Side-chain changes in a minibinder against an integron gene cassette protein

The surface that the binder covers is a set of beta strands, with their adjoining loops, on a bacterial integron gene cassette protein. The binder has 63 residues and includes both strands and helix. None of these designs has been made or assayed, so every structure and every effect on binding is computed.

Target sequence: MKLKAIVSVAALTFGLGSVAYAADYFPPERINCKLTQAGKLSCEGFNHQYLIEDVSSANLTRKDEIFYFVSGAAFFTPNMSESTVYFTYKNADLKIVKIKSAATTIRPDFTTGSWQRIQDDLFICNAGYMHCPITNLPGTHG

Starting binder sequence: GKEYYYMVDVYEVYGKAIIIVQLVEKENGIAKAKGVFRIPKEDLDLFKEVLAYVKELVKYLNQ

Folding the sequences together gives this model.
Amino acid sequence: MKLKAIVSVAALTFGLGSVAYAADYFPPERINCKLTQAGKLSCEGFNHQYLIEDVSSANLTRKDEIFYFVSGAAFFTPNMSESTVYFTYKNADLKIVKIKSAATTIRPDFTTGSWQRIQDDLFICNAGYMHCPITNLPGTHG
Amino acid sequence: GKEYYYMVDVYEVYGKAIIIVQLVEKENGIAKAKGVFRIPKEDLDLFKEVLAYVKELVKYLNQ
Repeated sequence: MKLKAIVSVAALTFGLGSVAYAADYFPPERINCKLTQAGKLSCEGFNHQYLIEDVSSANLTRKDEIFYFVSGAAFFTPNMSESTVYFTYKNADLKIVKIKSAATTIRPDFTTGSWQRIQDDLFICNAGYMHCPITNLPGTHG
Repeated sequence: GKEYYYMVDVYEVYGKAIIIVQLVEKENGIAKAKGVFRIPKEDLDLFKEVLAYVKELVKYLNQ
């Protein structure tokens, strides 16, 4: 009885917003990308606090093109403390754009997402953009 | 209904390029990786030999 009451009071004090405030971010279904004058990949359609441009096919133009979500891949350091999450996008001409996590603390959300552990340090998400969330987002509570 | 396809992509991990080859199974609009290999840069010549052998097997089977 007394242990139950103590745990309940402690849980109420520290339990506010625990699971409910764990924010997810879903990669978009579509992004728009182009090469800048400097030849750098520039994309719109996602929050740059969470995801940033990575690489593109050599044939990208300086005009905005629409790219559709293909898959996610997450690589962890050996101690599992840091990760990089990549999302691959493709357009109708099979040009490829990658975006990646903006911080190494960002990782797949294994609770809500359909990430498959393929190797000890590699997780893959092929189930569609709405099944490939990331979490541990910078600037969020929790 | 099951469909199978390969996905091949390149990643830079720990400053090194690697190729990830996935065999993907798609059923009812849901895709799952059924097999994955990691091909580091030093194994590219071996992987090319494997692909060349597969080409020869296809020719043999089509006789």

Each mutant is built on the best design so far, called the template, and compared with it. Changes always refer to binder residues. The first template is the starting binder, which cannot be placed reliably on the target.

1. In the model, Y11F renders the binder no more or less sticky toward the target. The change removes the hydroxyl from an aromatic ring in the binder's first strand. Phe11 is modelled against target Ala73, Phe75 and Tyr86, a plausible home for a nonpolar ring, but this placement brings no clear gain. The template is unchanged.

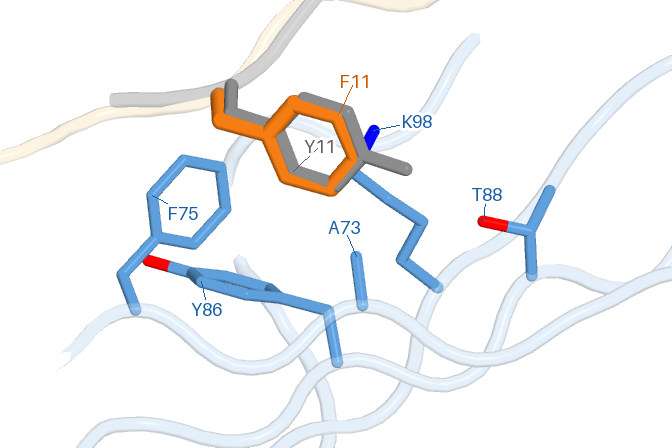
Y11F beside target Ala73, Phe75, Tyr86, Thr88 and Lys98, with the old side chain in gray, the new one in orange and target residues in blue. Here and below, any dashes link polar atoms that lie close in one sampled model; only those that persist from model to model count as bonds in the text.

2. With Y11I and Y14L together, the binder is predicted to hold the target about as well as the template does. Aliphatic side chains replace tyrosines in the first strand and the loop after it. Neither design settles into a dependable position, so the tie says little about what these sites prefer. Both changes are dropped.

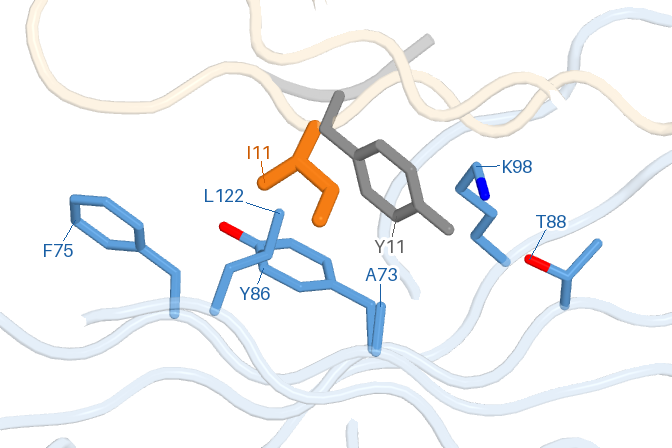
Y11I among target Ala73, Phe75, Tyr86, Thr88, Lys98 and Leu122.

3. The binder is changed by M7T and A31Q. What follows for predicted binding is no net effect. The pair puts polar side chains into the first and third strands, but the binder's placement remains uncertain and no contacts can be assigned. The starting binder remains the template.

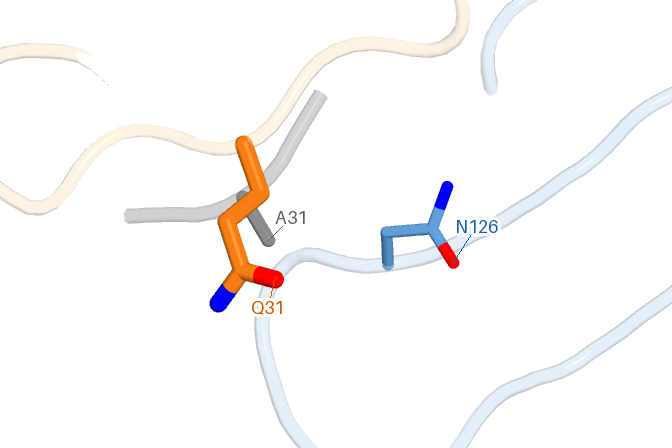
A31Q near target Asn126.

4. V13P and R38V together render the binder stickier toward the target in the prediction. It now takes a defined position, with Pro13 in the loop resting against target Phe75 and Val38 in the third strand against target Gln119. Proline may stiffen the loop while offering a nonpolar face to the aromatic ring, and valine replaces a long, charged side chain with a compact one suited to a strand. Neither change is tested alone, so the credit belongs to the pair. This mutant becomes the template.

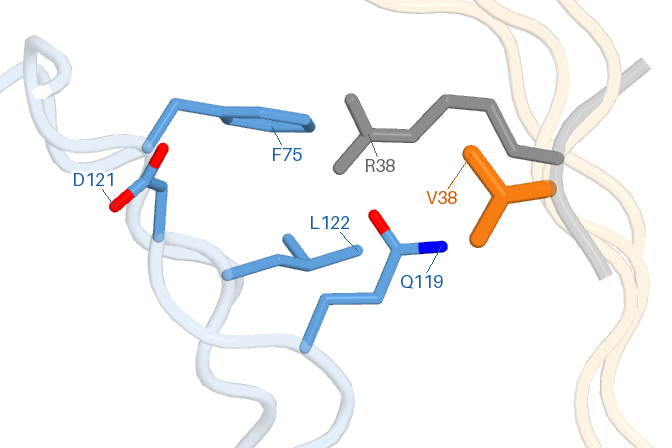
R38V with target Phe75, Gln119, Asp121 and Leu122.

5. As for M7E, the mutant is predicted to bind the target more loosely. Met7, in the first strand, only grazes target Val70, Ser71 and Asn126, whereas Glu7 forms a salt bridge with target Lys90. The contacts alone do not explain the loss, although an exposed ion pair often gains little once the cost of shedding water is paid. Met7 stays.

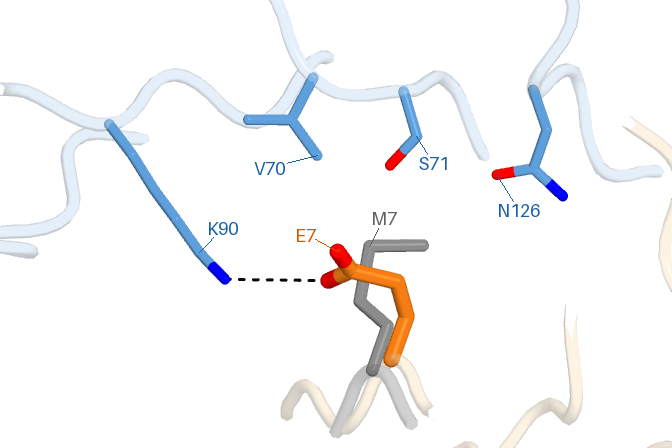
M7E with target Val70, Ser71, Lys90 and Asn126.

6. The binder is changed by A33V, and the computed result is impaired binding. In the template, Ala33 of the third strand hydrogen-bonds through its backbone to target Gln116. With valine, the binder no longer has a reliable position. A backbone bond needs a close approach, which a branched side chain may obstruct. Ala33 is retained.

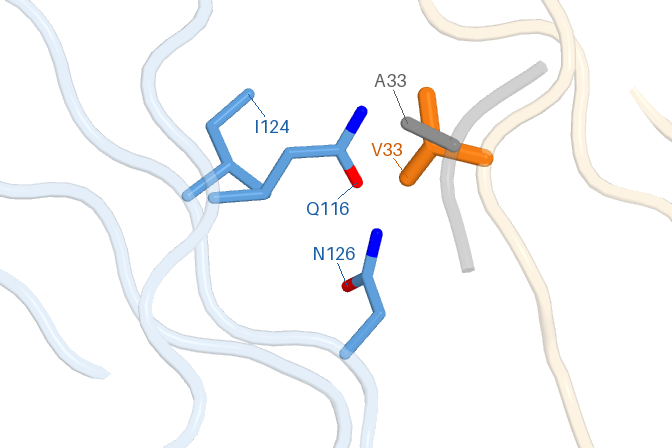
A33V with target Gln116, Ile124 and Asn126.

7. In the model, A33E renders the binder far less sticky toward the target. Once again the defined arrangement that includes the backbone bond to target Gln116 is lost. Valine and glutamate differ in chemistry but are both larger than alanine, which suggests that space is limited, and a charge held near the target could add to the penalty. The template stands.

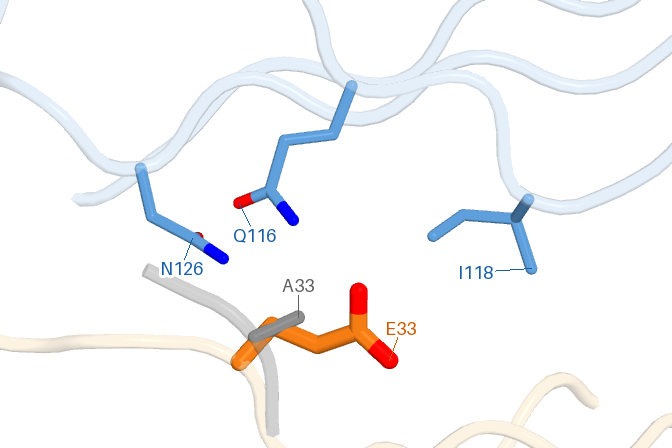
A33E laid onto the earlier design's pose, with target Gln116, Ile118 and Asn126.

8. With Y11Q, the binder is expected to hold the target much more loosely. Tyr11 lies against target Ala73, Phe75, Tyr86 and Lys98, while the glutamine mutant cannot be positioned with confidence. A flexible amide probably cannot replace a broad ring among these largely nonpolar surfaces. The tolerance of isoleucine in mutant 2 is weak evidence to the contrary, since that template had no settled interface to lose. Tyr11 is kept.

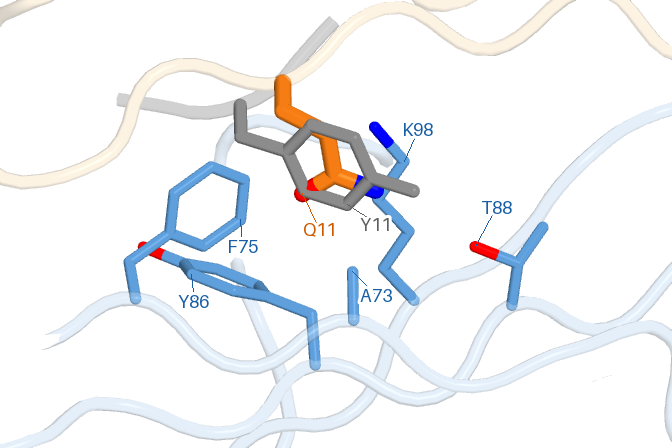
Y11Q with target Ala73, Phe75, Tyr86, Thr88 and Lys98.

9. The binder is changed by V36I. What follows is a predicted weakening of binding. Val36, in the third strand, meets target Ile118, and with isoleucine the placement of the binder becomes uncertain. Both side chains are branched and hydrophobic, so the likely difficulty is the extra carbon in an already snug fit. The template keeps valine.

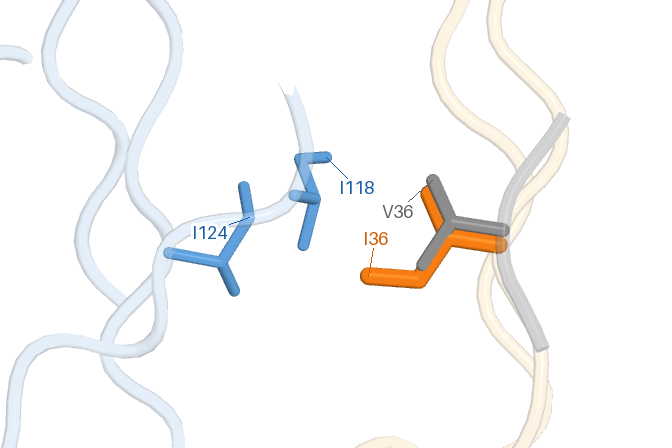
V36I with target Ile118 and Ile124.

10. E12Y leaves the modelled binder about as sticky toward the target as before. Glu12, in the loop, makes only glancing contact with target Tyr86, while Tyr12 reaches target Ser56. Setting a large ring against a small polar residue apparently adds little, and the acidic group seems dispensable too. The change is not adopted.

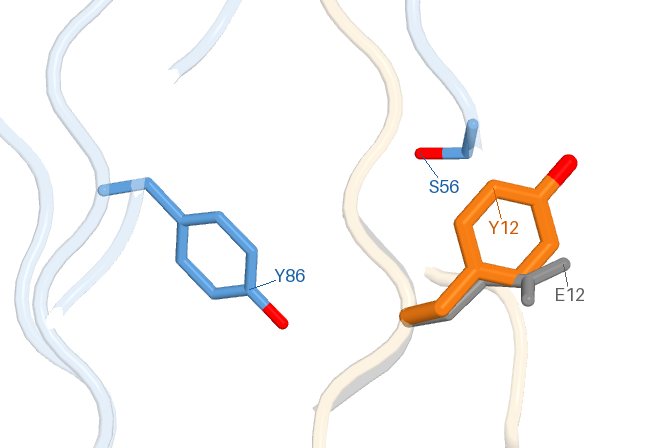
E12Y with target Ser56 and Tyr86.

11. As for Y14F, the mutant is predicted to bind the target much more tightly. In the loop, Tyr14 hydrogen-bonds to the backbone of target Phe75 and touches target Thr77. Phe14 gives up that bond and lies against target Phe75, Phe76, Thr77, Glu82 and Ser83. Without a hydroxyl to satisfy, the ring can probably settle further into this patch, and the wider packing appears to outweigh the lost bond. This mutant becomes the template.

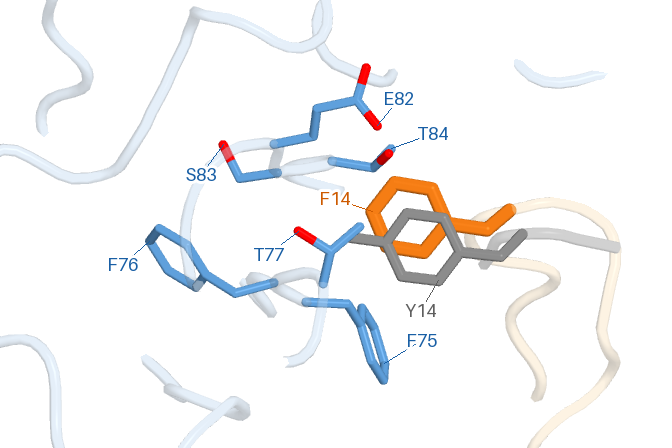
Y14F with target Phe75, Phe76, Thr77, Glu82, Ser83 and Thr84.

12. The binder is changed by P13F and I18V, and a large impairment of binding is predicted. Phe13 still touches target Phe75, as proline does, but in the second strand the shorter Val18 scarcely reaches the ring that Ile18 lies against. Elsewhere, binder Phe14 loses target Phe75, binder Tyr11 loses target Lys98, and binder Asp9 trades a hydrogen bond to target Thr88 for contact with Lys98. The fit around Phe75 seems to be disturbed as a whole, though the effects of the two changes cannot be separated. Both are discarded.

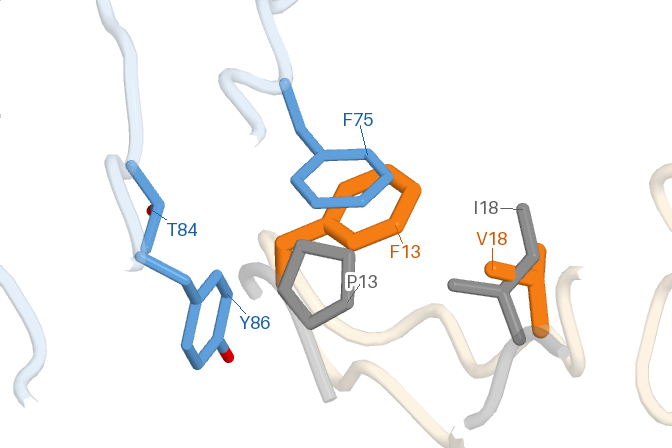
P13F and I18V with target Phe75, Thr84 and Tyr86.

13. Y11F, applied to the present template, renders the binder neither more nor less sticky in the prediction. Phe11 keeps the tyrosine's contacts with target Ala73, Phe75, Tyr86 and Lys98, while binder Met7 slips away from target Val70 at no evident cost. Set beside the glutamine mutant, this suggests that the ring matters and the hydroxyl does not. Tyr11 remains in the template.

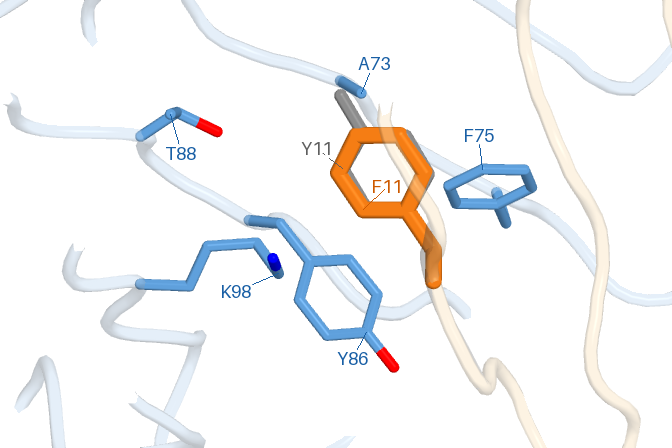
Y11F with target Ala73, Phe75, Tyr86, Thr88 and Lys98.

14. With V38L, the binder is computed to hold the target much as the template does. Both Val38 and Leu38 contact target Gln119 and Leu122. This part of the third strand evidently has room for a slightly larger hydrophobic residue, but the added bulk finds no new partner. Val38 stays.

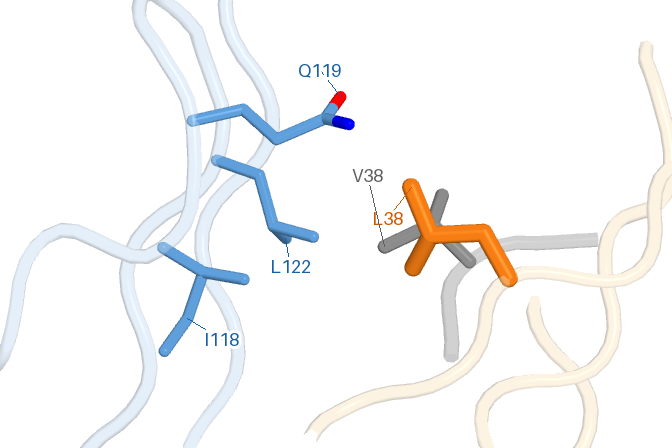
V38L with target Ile118, Gln119 and Leu122.

15. The binder is changed by A31M. The predicted consequence is weaker binding. Ala31, in the third strand, sits against target Asn126, and Met31 does the same. The contacts show no clear cause, but a long nonpolar side chain may be awkward to fit beside a polar loop residue. Ala31 is retained.

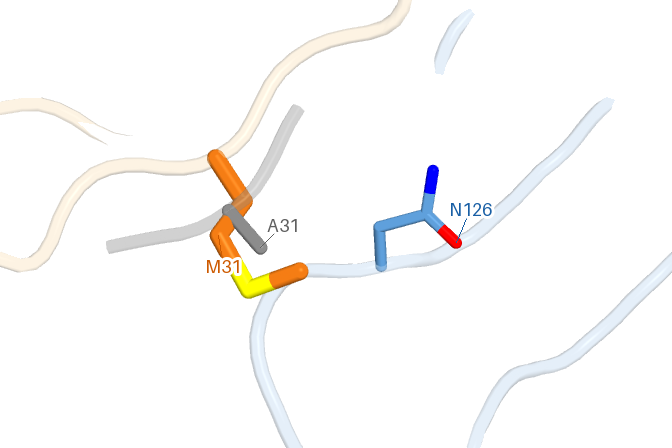
A31M beside target Asn126.

16. In the model, K32S renders the binder far stickier toward the target. Lysine and serine at this third-strand position both just brush target Gln116 and Asn126. Binder Met7 also loses contact with target Val70, and binder Val38 with target Gln119, so the contacts do not account for the gain. One possibility is that removing a long, charged side chain lets the neighboring Ala31 and Ala33 sit more easily against the target. This mutant becomes the template.

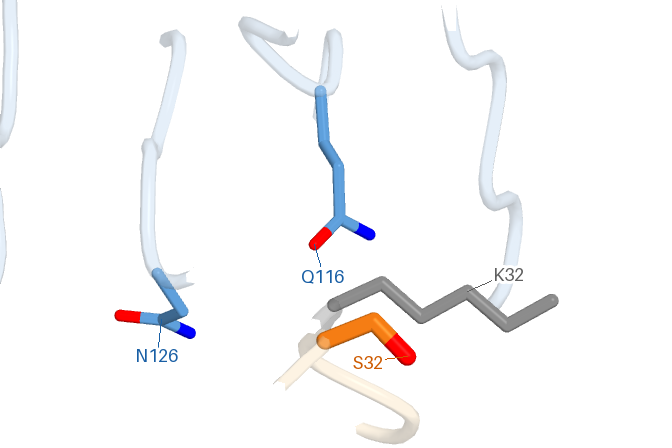
K32S with target Gln116 and Asn126, the old binder laid onto the new pose.

17. As for A31I, the mutant is predicted to bind the target far more loosely. Ala31 rests against target Asn126 and forms a backbone-to-backbone hydrogen bond with target Ala127. Ile31 lacks that bond and hardly reaches Asn126, as though branching next to the backbone holds the chains apart. Together with the methionine mutant, this points to a need for a small residue; glutamine was tolerated in mutant 3, but before the binder had a defined position. The template is unchanged.

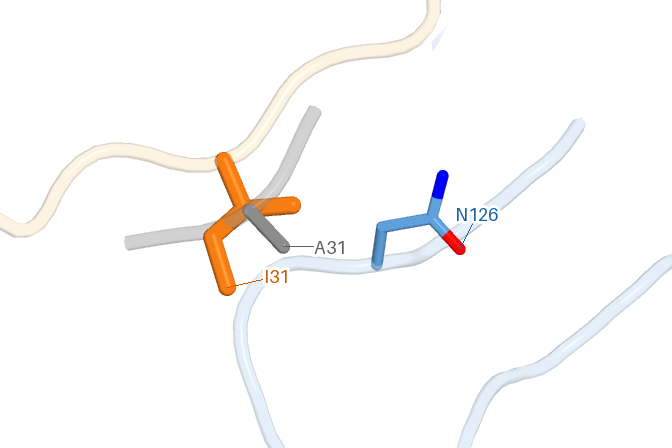
A31I beside target Asn126.

18. The binder is changed by E49D, with no net effect on predicted binding. Neither Glu49 nor Asp49, in the binder's helix, makes a lasting contact with the target. Shortening the side chain while keeping its charge would be expected to matter little at such a site. Glu49 stays.

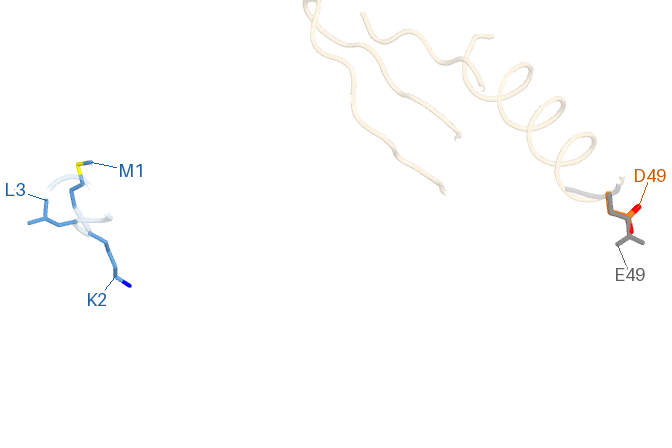
E49D with target Met1, Lys2 and Leu3.

The best design is mutant 16, which carries V13P, Y14F, K32S and R38V. Its interface is modelled with confidence, and it is predicted to bind far better than the starting binder.

Final binder sequence: GKEYYYMVDVYEPFGKAIIIVQLVEKENGIASAKGVFVIPKEDLDLFKEVLAYVKELVKYLNQ

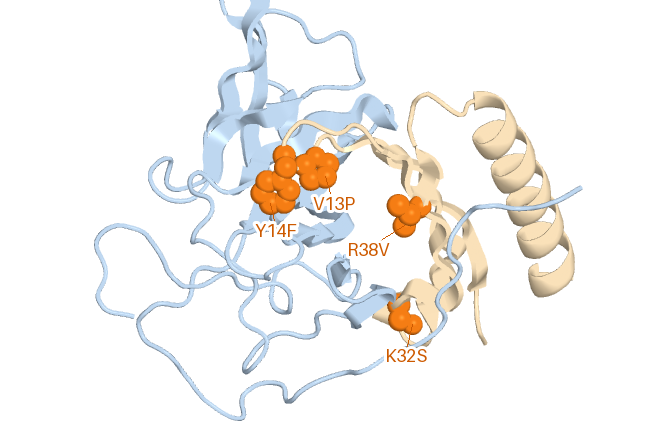
The whole final complex, with the target in pale blue, the binder in pale orange and the side chains that differ from the start as orange spheres.

The predictions favor a binder that surrounds target Phe75 with nonpolar side chains, here Tyr11, Pro13, Phe14, Ile18 and Ile20. Position 11 is best served by an aromatic ring, either tyrosine or phenylalanine, and position 14 by phenylalanine rather than tyrosine. Beside this cluster, the backbones of binder Val10 and Glu12 hydrogen-bond to target Lys98 and Tyr86. Binder Ile20 also meets target Leu122, and binder Gln22 lies against target Ile124 and hydrogen-bonds to target Asn126, although neither of these binder positions was varied.

Along the binder's third strand, the predictions favor compact residues: alanine at 31 and 33, whose backbones bond to target Ala127 and Gln116, serine rather than lysine at 32, and valine at 36 against target Ile118 and Ile124. There is more latitude at 12, 38 and 49. The modelled outcomes argue against added bulk at 31, 33 or 36, glutamine at 11, glutamate at 7 despite its salt bridge, and the combined replacement of Pro13 by phenylalanine and Ile18 by valine.